A nanobody against a Bacteroidota 3-hydroxyacyl-ACP dehydratase

The target is a 3-hydroxyacyl-ACP dehydratase from Bacteroidota, or possibly one domain of it: MTLINDLFEIMENSGNESSLTATIKLHPGHIIYKGHFPGHPVTPGVIQVQIVQELLENQLKRKLNLIEMPDCKFLKVLNPAEVKQLTVSIEYAGKDDLLNVKAIGKNDSGIFFKLSAVYHK

The starting binder is a nanobody of 126 residues: QVQLVESGGGLVQAGDSLRLSCAASGRTSSIYTMAWFRQAPGKEREFVAAIALLLGLPYYADSVRGRFTISKDNAKNTVNLRMNSLKSEDTAIYYCAALVDGNIIQSTEPSDFDYWGQGTQVTVSS

Backbone model:
């Protein structure tokens, strides 16, 4: 499933060999928000996890396979009608064919999600 | 509404392998996680394995890690549990379950799952 340039778009990004910070904008008119929920759009937690993976794949120019997620917390409801921009900060380190990742999604009002994950390159 | 139908149970010898399948029908697009639970006589229903469908992320109870593999097969809306190196302790009724809340990630609690199949018996003899 590809969400980049469909559910969300990248407004700004920067990164290096071990980190990525992206400011993204969610599209409140996206069809997923009709099912979650009419009149009260909520970004499902699994979609927030997928956003992190797609931002990483975009930075690294390769497909990744999520194989483990030791920690994942959703701390605030991510309403695309109320959240104009979301900053996603991703730190990652590779060894062999594995990529260890920590990510936070936030704005000025606080943190929406935190996760740690392991991908296979 | 979602309906779940398990298949593949049976009687096997210790050390054997067995493959369970769960077919989902109805509003299957609402399913975020599919899981297997089991219940032995006189015991509480316990978590076995699950897969977060969108993410492709499997997770397992410690008692089955390394022996059991959960996967979504190429057939639409079907999840399989391949059980290798079966032990007498694996004897139970195995239940398929579906979770429709996209904010509940990696749950192992039966109360978090919204839909349940009828169960299929697995019996492992020595």
């Amino acid at each position: 499933m590809t969400l980049i340039n469909d559910l969300f778009e990248i407004m700004e990004n920067s990164g290096n060999e071990s980190s990525l910070t992206a400011t993204i904008k969610l599209h409140p008119g996206h069809i997923i928000y009709k099912g979650h929920f009419p009149g009260h759009p909520v970004t499902p937690g699994v979609i927030q996890v997928q956003i992190v993976q797609e931002l990483l794949e975009n930075q690294l120019k390769r497909k990744l396979n999520l194989i483990e997620m030791p920690d994942c917390k959703f701390l605030k409801v991510l309403n695309p009608a109320e959240v104009k921009q979301l900053t996603v900060s991703i730190e990652y380190a590779g060894k062999d064919d594995l990529l260890n990742v920590k990510a936070i999604g936030k704005n000025d009002s606080g943190i929406f999600f935190k996760l740690s994950a392991v991908y296979h390159k | 509404q979602v309906q779940l139908v398990e298949s593949g149970g049976g009687l096997v010898q210790a050390g054997d392998s067995l493959r369970l399948s769960c077919a989902a029908s109805g509003r299957t697009s609402s399913i975020y996680t599919m899981a297997w639970f089991r219940q032995a006589p006189g015991k509480e229903r316990e978590f076995v394995a699950a897969i977060a469908l969108l993410l492709g992320l499997p997770y397992y109870a410690d008692s089955v890690r390394g022996r059991f593999t959960i996967s979504k097969d190429n057939a639409k809306n079907t999840v399989n549990l391949r059980m290798n190196s079966l032990k007498s302790e694996d004897t139970a009724i195995y239940y398929c379950a579906a979770l429709v809340d996209g904010n509940i990630i990696q749950s192992t609690e039966p109360s978090d799952f919204d839909y349940w199949g009828q169960g299929t018996q697995v019996t492992v003899s020595s």

The site is largely nonpolar. The target contributes helical residues G45, V46, I47, V49, Q50 and Q53, strand residues including L66, I67, E68 and F74, and loop residues M1, H36, P44 and M69. Numbering runs sequentially along each chain and follows no antibody scheme.

The nanobody engages it with all three CDR loops. Y32 in CDR1 lies against the target's H36 and V46. In CDR2, L54, L55 and L57 cover the helical surface and the neighboring strand. In CDR3, G102 and N103 form hydrogen bonds to the target backbone, while I105 and Q106 rest near the target's M69.

All structures and changes in binding described here come from prediction, with nothing measured at the bench. Each step makes one substitution in the parent, meaning the best design so far, and is compared with it.

The first step, Y32D, is computed to be strongly unfavorable. The binder's tyrosine donates or accepts a hydrogen bond at the target's H36 and packs against both H36 and V46. With aspartate, the model finds no reliable binding arrangement. A short, charged side chain probably cannot replace the ring's surface, and it would be costly to bury beside a valine.

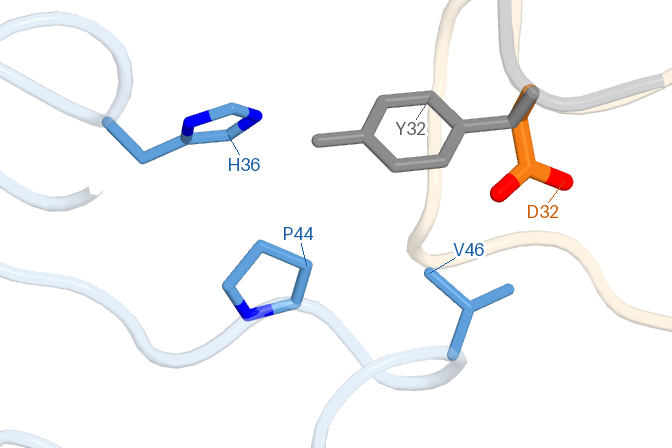
Y32D laid onto the parent's pose, with the old side chain in gray, the new one in orange and target residues H36, P44 and V46 in blue. The close-ups each come from a single predicted structure, whose polar contacts are dashed; a bond that most other predictions lack is treated as absent in the text.

Y32G also underperforms in silico by a wide margin, and its placement on the target is uncertain. Glycine removes the ring without adding a charge. The aspartate's charge is therefore unlikely to be the whole explanation of the previous step, and the missing side-chain surface appears to matter in itself.

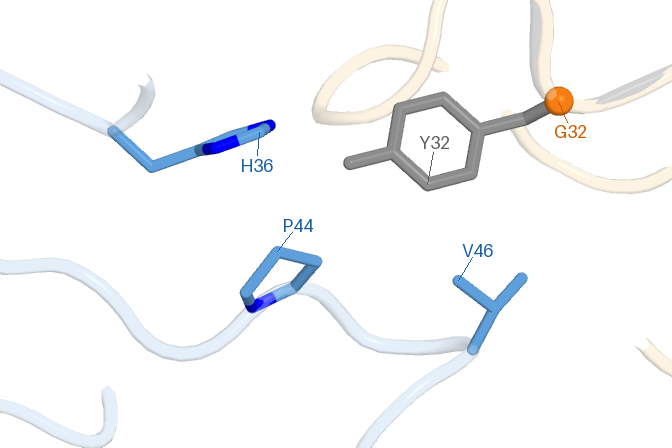
Y32G laid onto the parent's pose, near target residues H36, P44 and V46.

Y32W is favored by the calculation. Tryptophan gives up the hydrogen bond to the target's H36 but keeps the packing against H36 and V46, and it extends to the target's I32, P44 and I47. The broader ring seems to cover this patch more fully, which suggests that aromatic surface is worth more here than the tyrosine hydroxyl. Y32W becomes the parent.

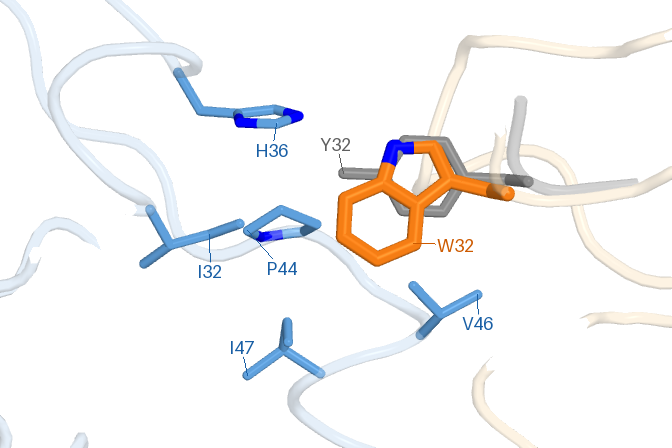
Y32W with target residues I32, H36, P44, V46 and I47.

In CDR2, L55T is heavily disfavored by the calculation. The parent's leucine sits among the target's V46, V49, Q50 and L66, bridging helix and strand, whereas the threonine variant has no dependable docked structure. Threonine is shorter, more polar and branched close to the backbone, so it probably leaves this mostly hydrophobic recess underfilled.

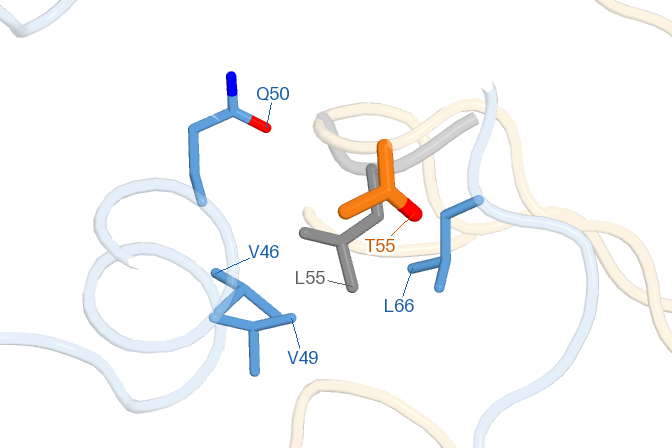
L55T laid onto the parent's pose, among target residues V46, V49, Q50 and L66.

The CDR3 substitution N103D is computed to be very unfavorable. The binder's asparagine forms a hydrogen bond with the backbone of the target's G45, and aspartate retains such a bond, so the contacts alone do not account for the result. The two side chains are nearly the same shape, but one is a neutral amide and the other is charged. The cost of stripping water from a carboxylate at the interface is a plausible cause.

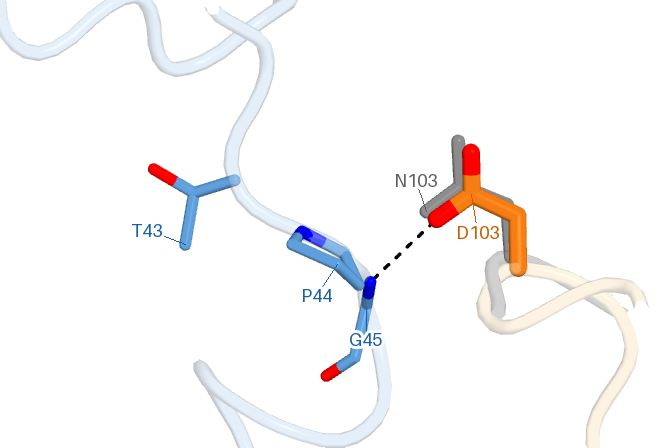
N103D beside target residues T43, P44 and G45.

At the adjacent binder position, G102A falls far below the parent in silico. Glycine makes backbone-to-backbone hydrogen bonds with the target's G45 and V46, which bring the two main chains very close. Adding just a methyl group leaves the model unsure how the nanobody binds. There may be little room for a side chain, or the loop may need a backbone conformation that comes easily only to glycine.

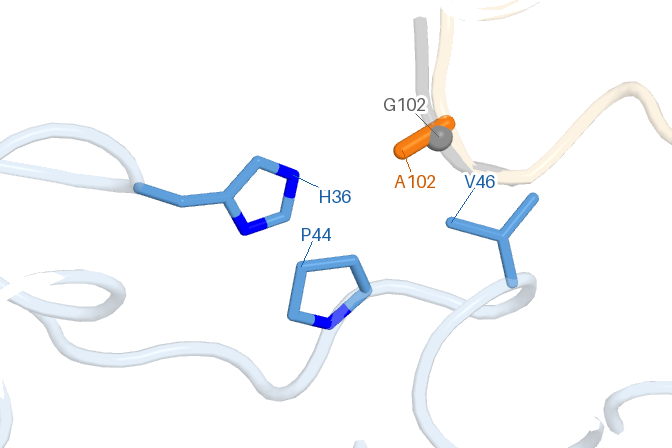
G102A near target residues H36, P44 and V46.

The calculation strongly disfavors G102Q as well. Glutamine is flexible and could in principle form hydrogen bonds of its own, yet no trustworthy complex emerges to replace the glycine's backbone pairing. A polar group does not appear to compensate for added bulk at this position.

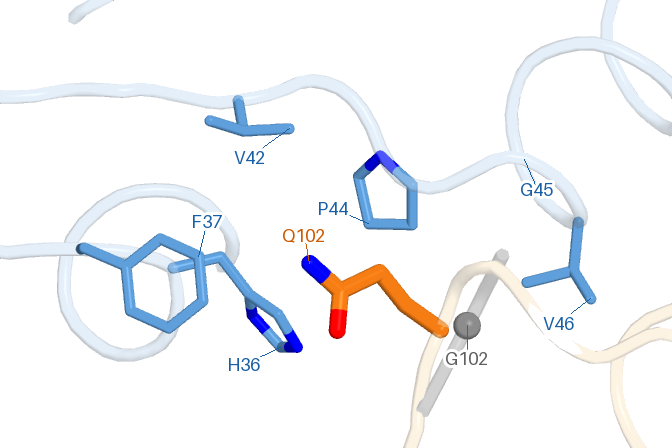
G102Q with target residues H36, F37, V42, P44, G45 and V46.

Back in CDR1, W32V underperforms sharply in silico. The tryptophan spans the target's surface from I32 and H36 to P44, V46 and I47, while the valine variant cannot be placed with confidence. Since valine is nonpolar, hydrophobic character alone seems insufficient. The position probably needs the reach and flat face of a ring.

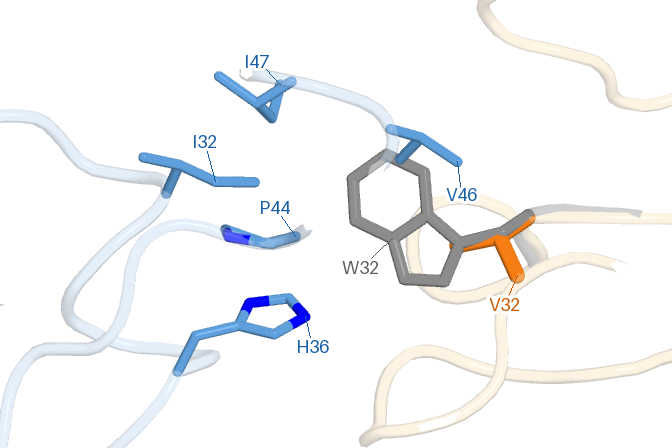
W32V laid onto the parent's pose, with target residues I32, H36, P44, V46 and I47.

A52N, in CDR2, is computed to be favorable. The alanine has no consistent contact with the target, and the asparagine only grazes the target's V46. Meanwhile the binder's L55 loses its packing against V46, and its L57 loses contact with the target's M69. These changes do not explain the gain, though asparagine might help to shape the loop from within. The substitution is kept, making Y32W+A52N the parent.

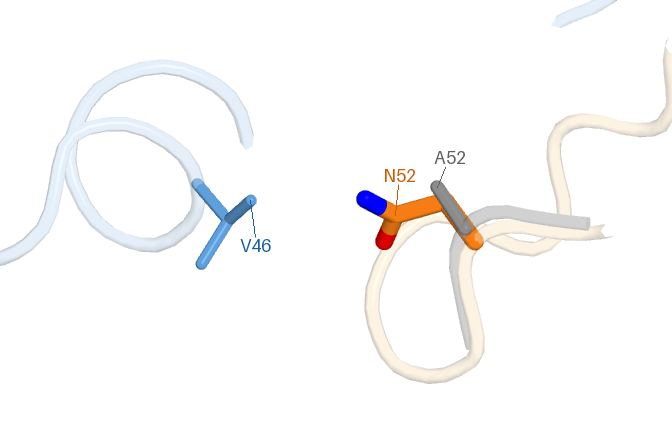
A52N beside target residue V46.

On this new parent, G102L is disfavored by a large margin in the calculation. In place of the glycine's backbone bonds to the target's G45 and V46, the prediction offers no settled binding mode. Leucine might seem suited to the nearby P44 and V46 of the target, but nonpolar bulk appears no easier to accommodate than polar bulk.

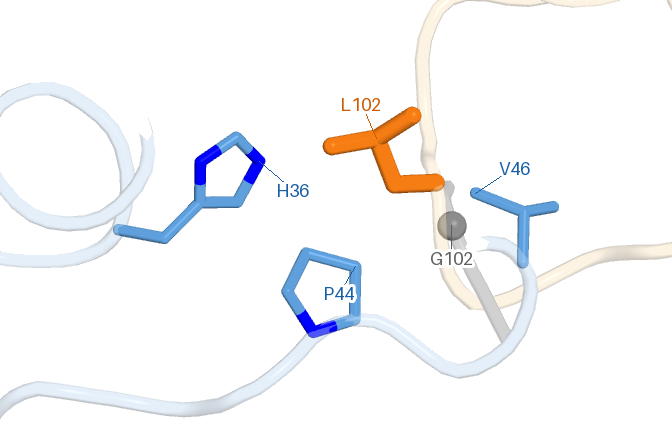
G102L near target residues H36, P44 and V46.

G102Q, now made with A52N present, is again computed to be strongly unfavorable. As before, the close backbone pairing gives way to an uncertain complex. The change in CDR2 evidently does not make this part of CDR3 tolerant of glutamine.

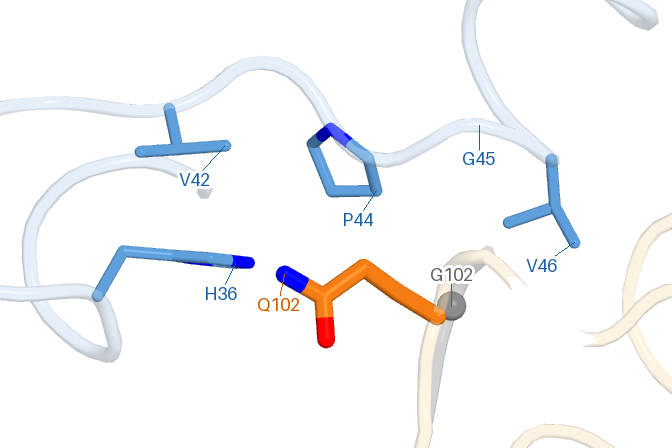
G102Q in the A52N background, with target residues H36, V42, P44, G45 and V46.

P58T outperforms the parent in silico. Neither proline nor threonine at this CDR2 position makes lasting contact with the target. Elsewhere, the binder's L55 regains its packing against the target's V46, and its N103 now packs against the target's F74. Proline restricts the backbone and lacks an amide hydrogen, so replacing it may let the loop settle differently, although any such effect is indirect. The parent is now Y32W+A52N+P58T.

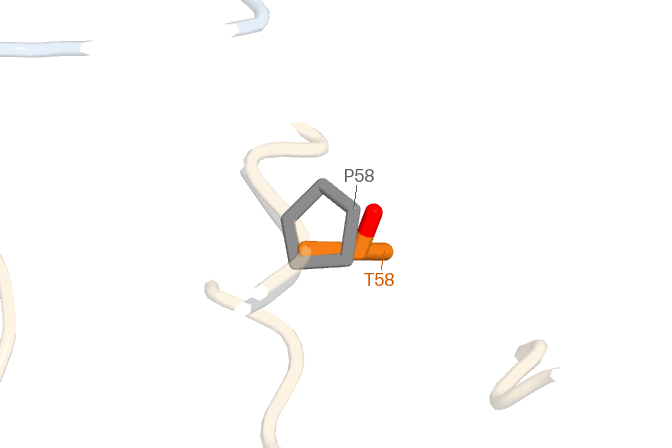
P58T, with no target residue close enough to be drawn.

G102V proves highly unfavorable in the calculation. Here the backbone hydrogen bonds to the target's G45 and V46 survive, and the valine packs against the target's H36 and P44. The binder's L57 also picks up contact with the target's E68. However, the binder's W32 loses H36 and P44, the very residues that the valine now touches. This suggests that a side chain at 102 competes with the tryptophan for space, a crowding that could also underlie the results with alanine, glutamine and leucine.

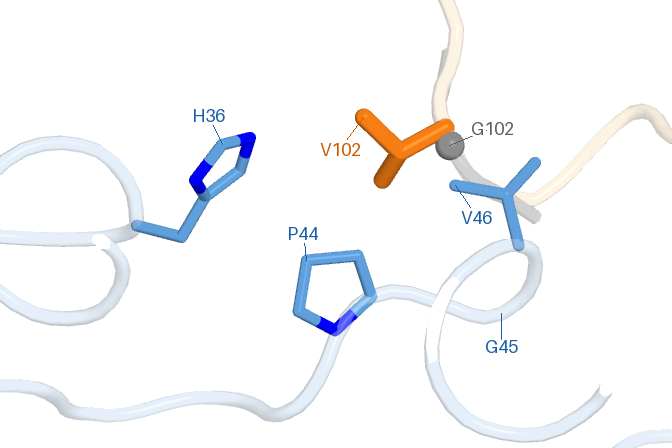
G102V with target residues H36, P44, G45 and V46.

L55F underperforms markedly in silico. Phenylalanine keeps the leucine's contacts with the target's V46, V49 and L66 but loses the one with Q50. That small change seems an incomplete explanation for so large an effect. A rigid, flat ring may simply match the recess less well than a branched aliphatic chain does.

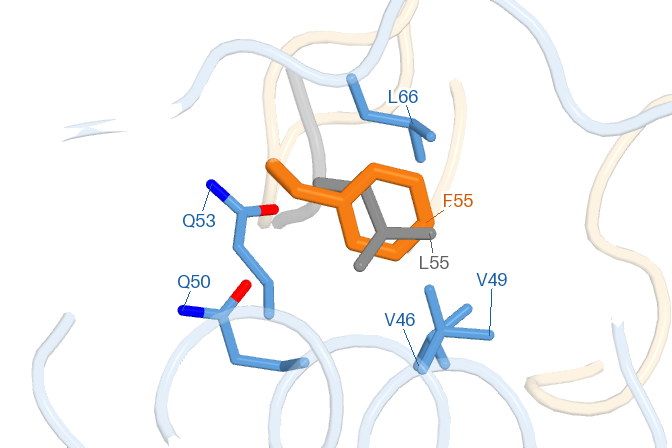
L55F among target residues V46, V49, Q50, Q53 and L66.

W32S is strongly disfavored by the calculation. In this parent the tryptophan rests on the target's H36, P44 and V46, and with serine the nanobody has no well-defined position. A hydroxyl without the ring seems unable to stand in for either aromatic residue, in keeping with the aspartate, glycine and valine variants.

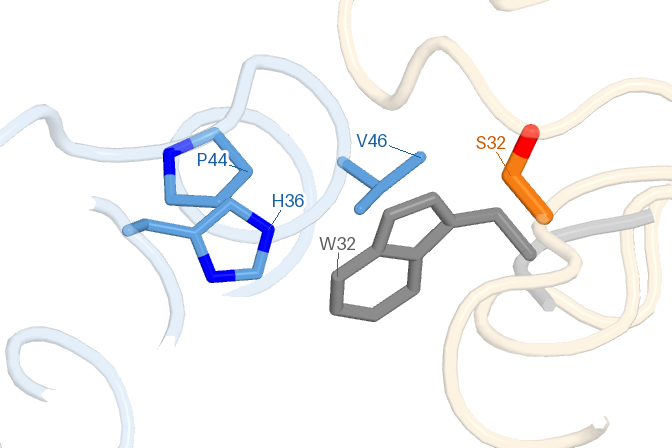
W32S laid onto the parent's pose, near target residues H36, P44 and V46.

The substitution L55W is computed to be far less favorable than the parent. Tryptophan still packs against the target's V46, V49 and L66, and it exchanges the leucine's packing on Q50 for a hydrogen bond. But the binder's L54 loses the target's I47, and its W32 loses the target's H36. The large ring probably displaces the surrounding interface, at a cost that the new bond does not repay. Taken with threonine and phenylalanine, this points to a recess that selects for both size and shape.

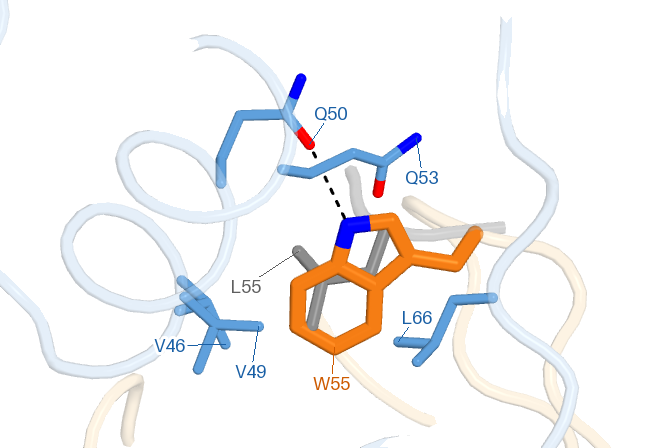
L55W among target residues V46, V49, Q50, Q53 and L66.

The best design overall is Y32W+A52N+P58T, which far outperforms the starting nanobody in silico and has a confidently predicted interface. Its sequence is: QVQLVESGGGLVQAGDSLRLSCAASGRTSSIWTMAWFRQAPGKEREFVAAINLLLGLTYYADSVRGRFTISKDNAKNTVNLRMNSLKSEDTAIYYCAALVDGNIIQSTEPSDFDYWGQGTQVTVSS

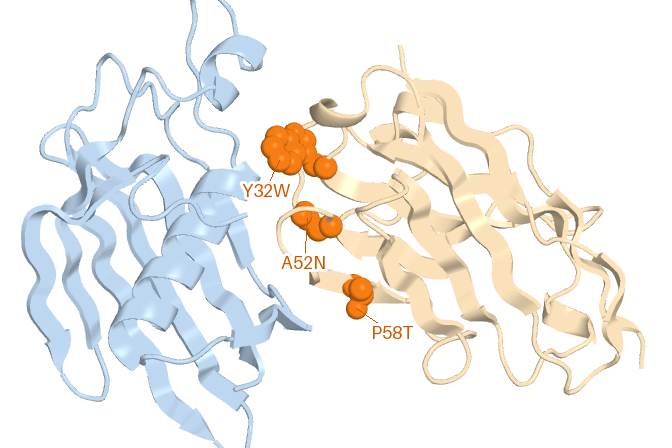
The whole final complex, with the target in pale blue, the binder in pale orange and the side chains changed by Y32W+A52N+P58T as orange spheres.

For this target, the predictions favor a binder that surrounds the target's V46 with nonpolar side chains while pairing with the backbone at G45 and V46. Binder position 32 calls for a large aromatic residue over the target's H36, P44 and V46, with tryptophan preferred to tyrosine. Position 55 is best served by leucine, set among the target's V46, V49, Q50 and L66. The binder's L54, L57 and I105 complete the modelled hydrophobic contact, reaching the target's I47, I67 and F74 respectively, although no substitution tests them. In CDR3, the calculation prefers glycine at 102 to every replacement tried, and neutral asparagine to aspartate at 103. Asparagine at 52 and threonine at 58 are also favored, probably through indirect effects on CDR2.

The predictions argue against small or charged residues at binder position 32, threonine or aromatic rings at 55, a side chain at 102 and a negative charge at 103. At this site, a new contact appears to be of little value if it displaces the packing already in place.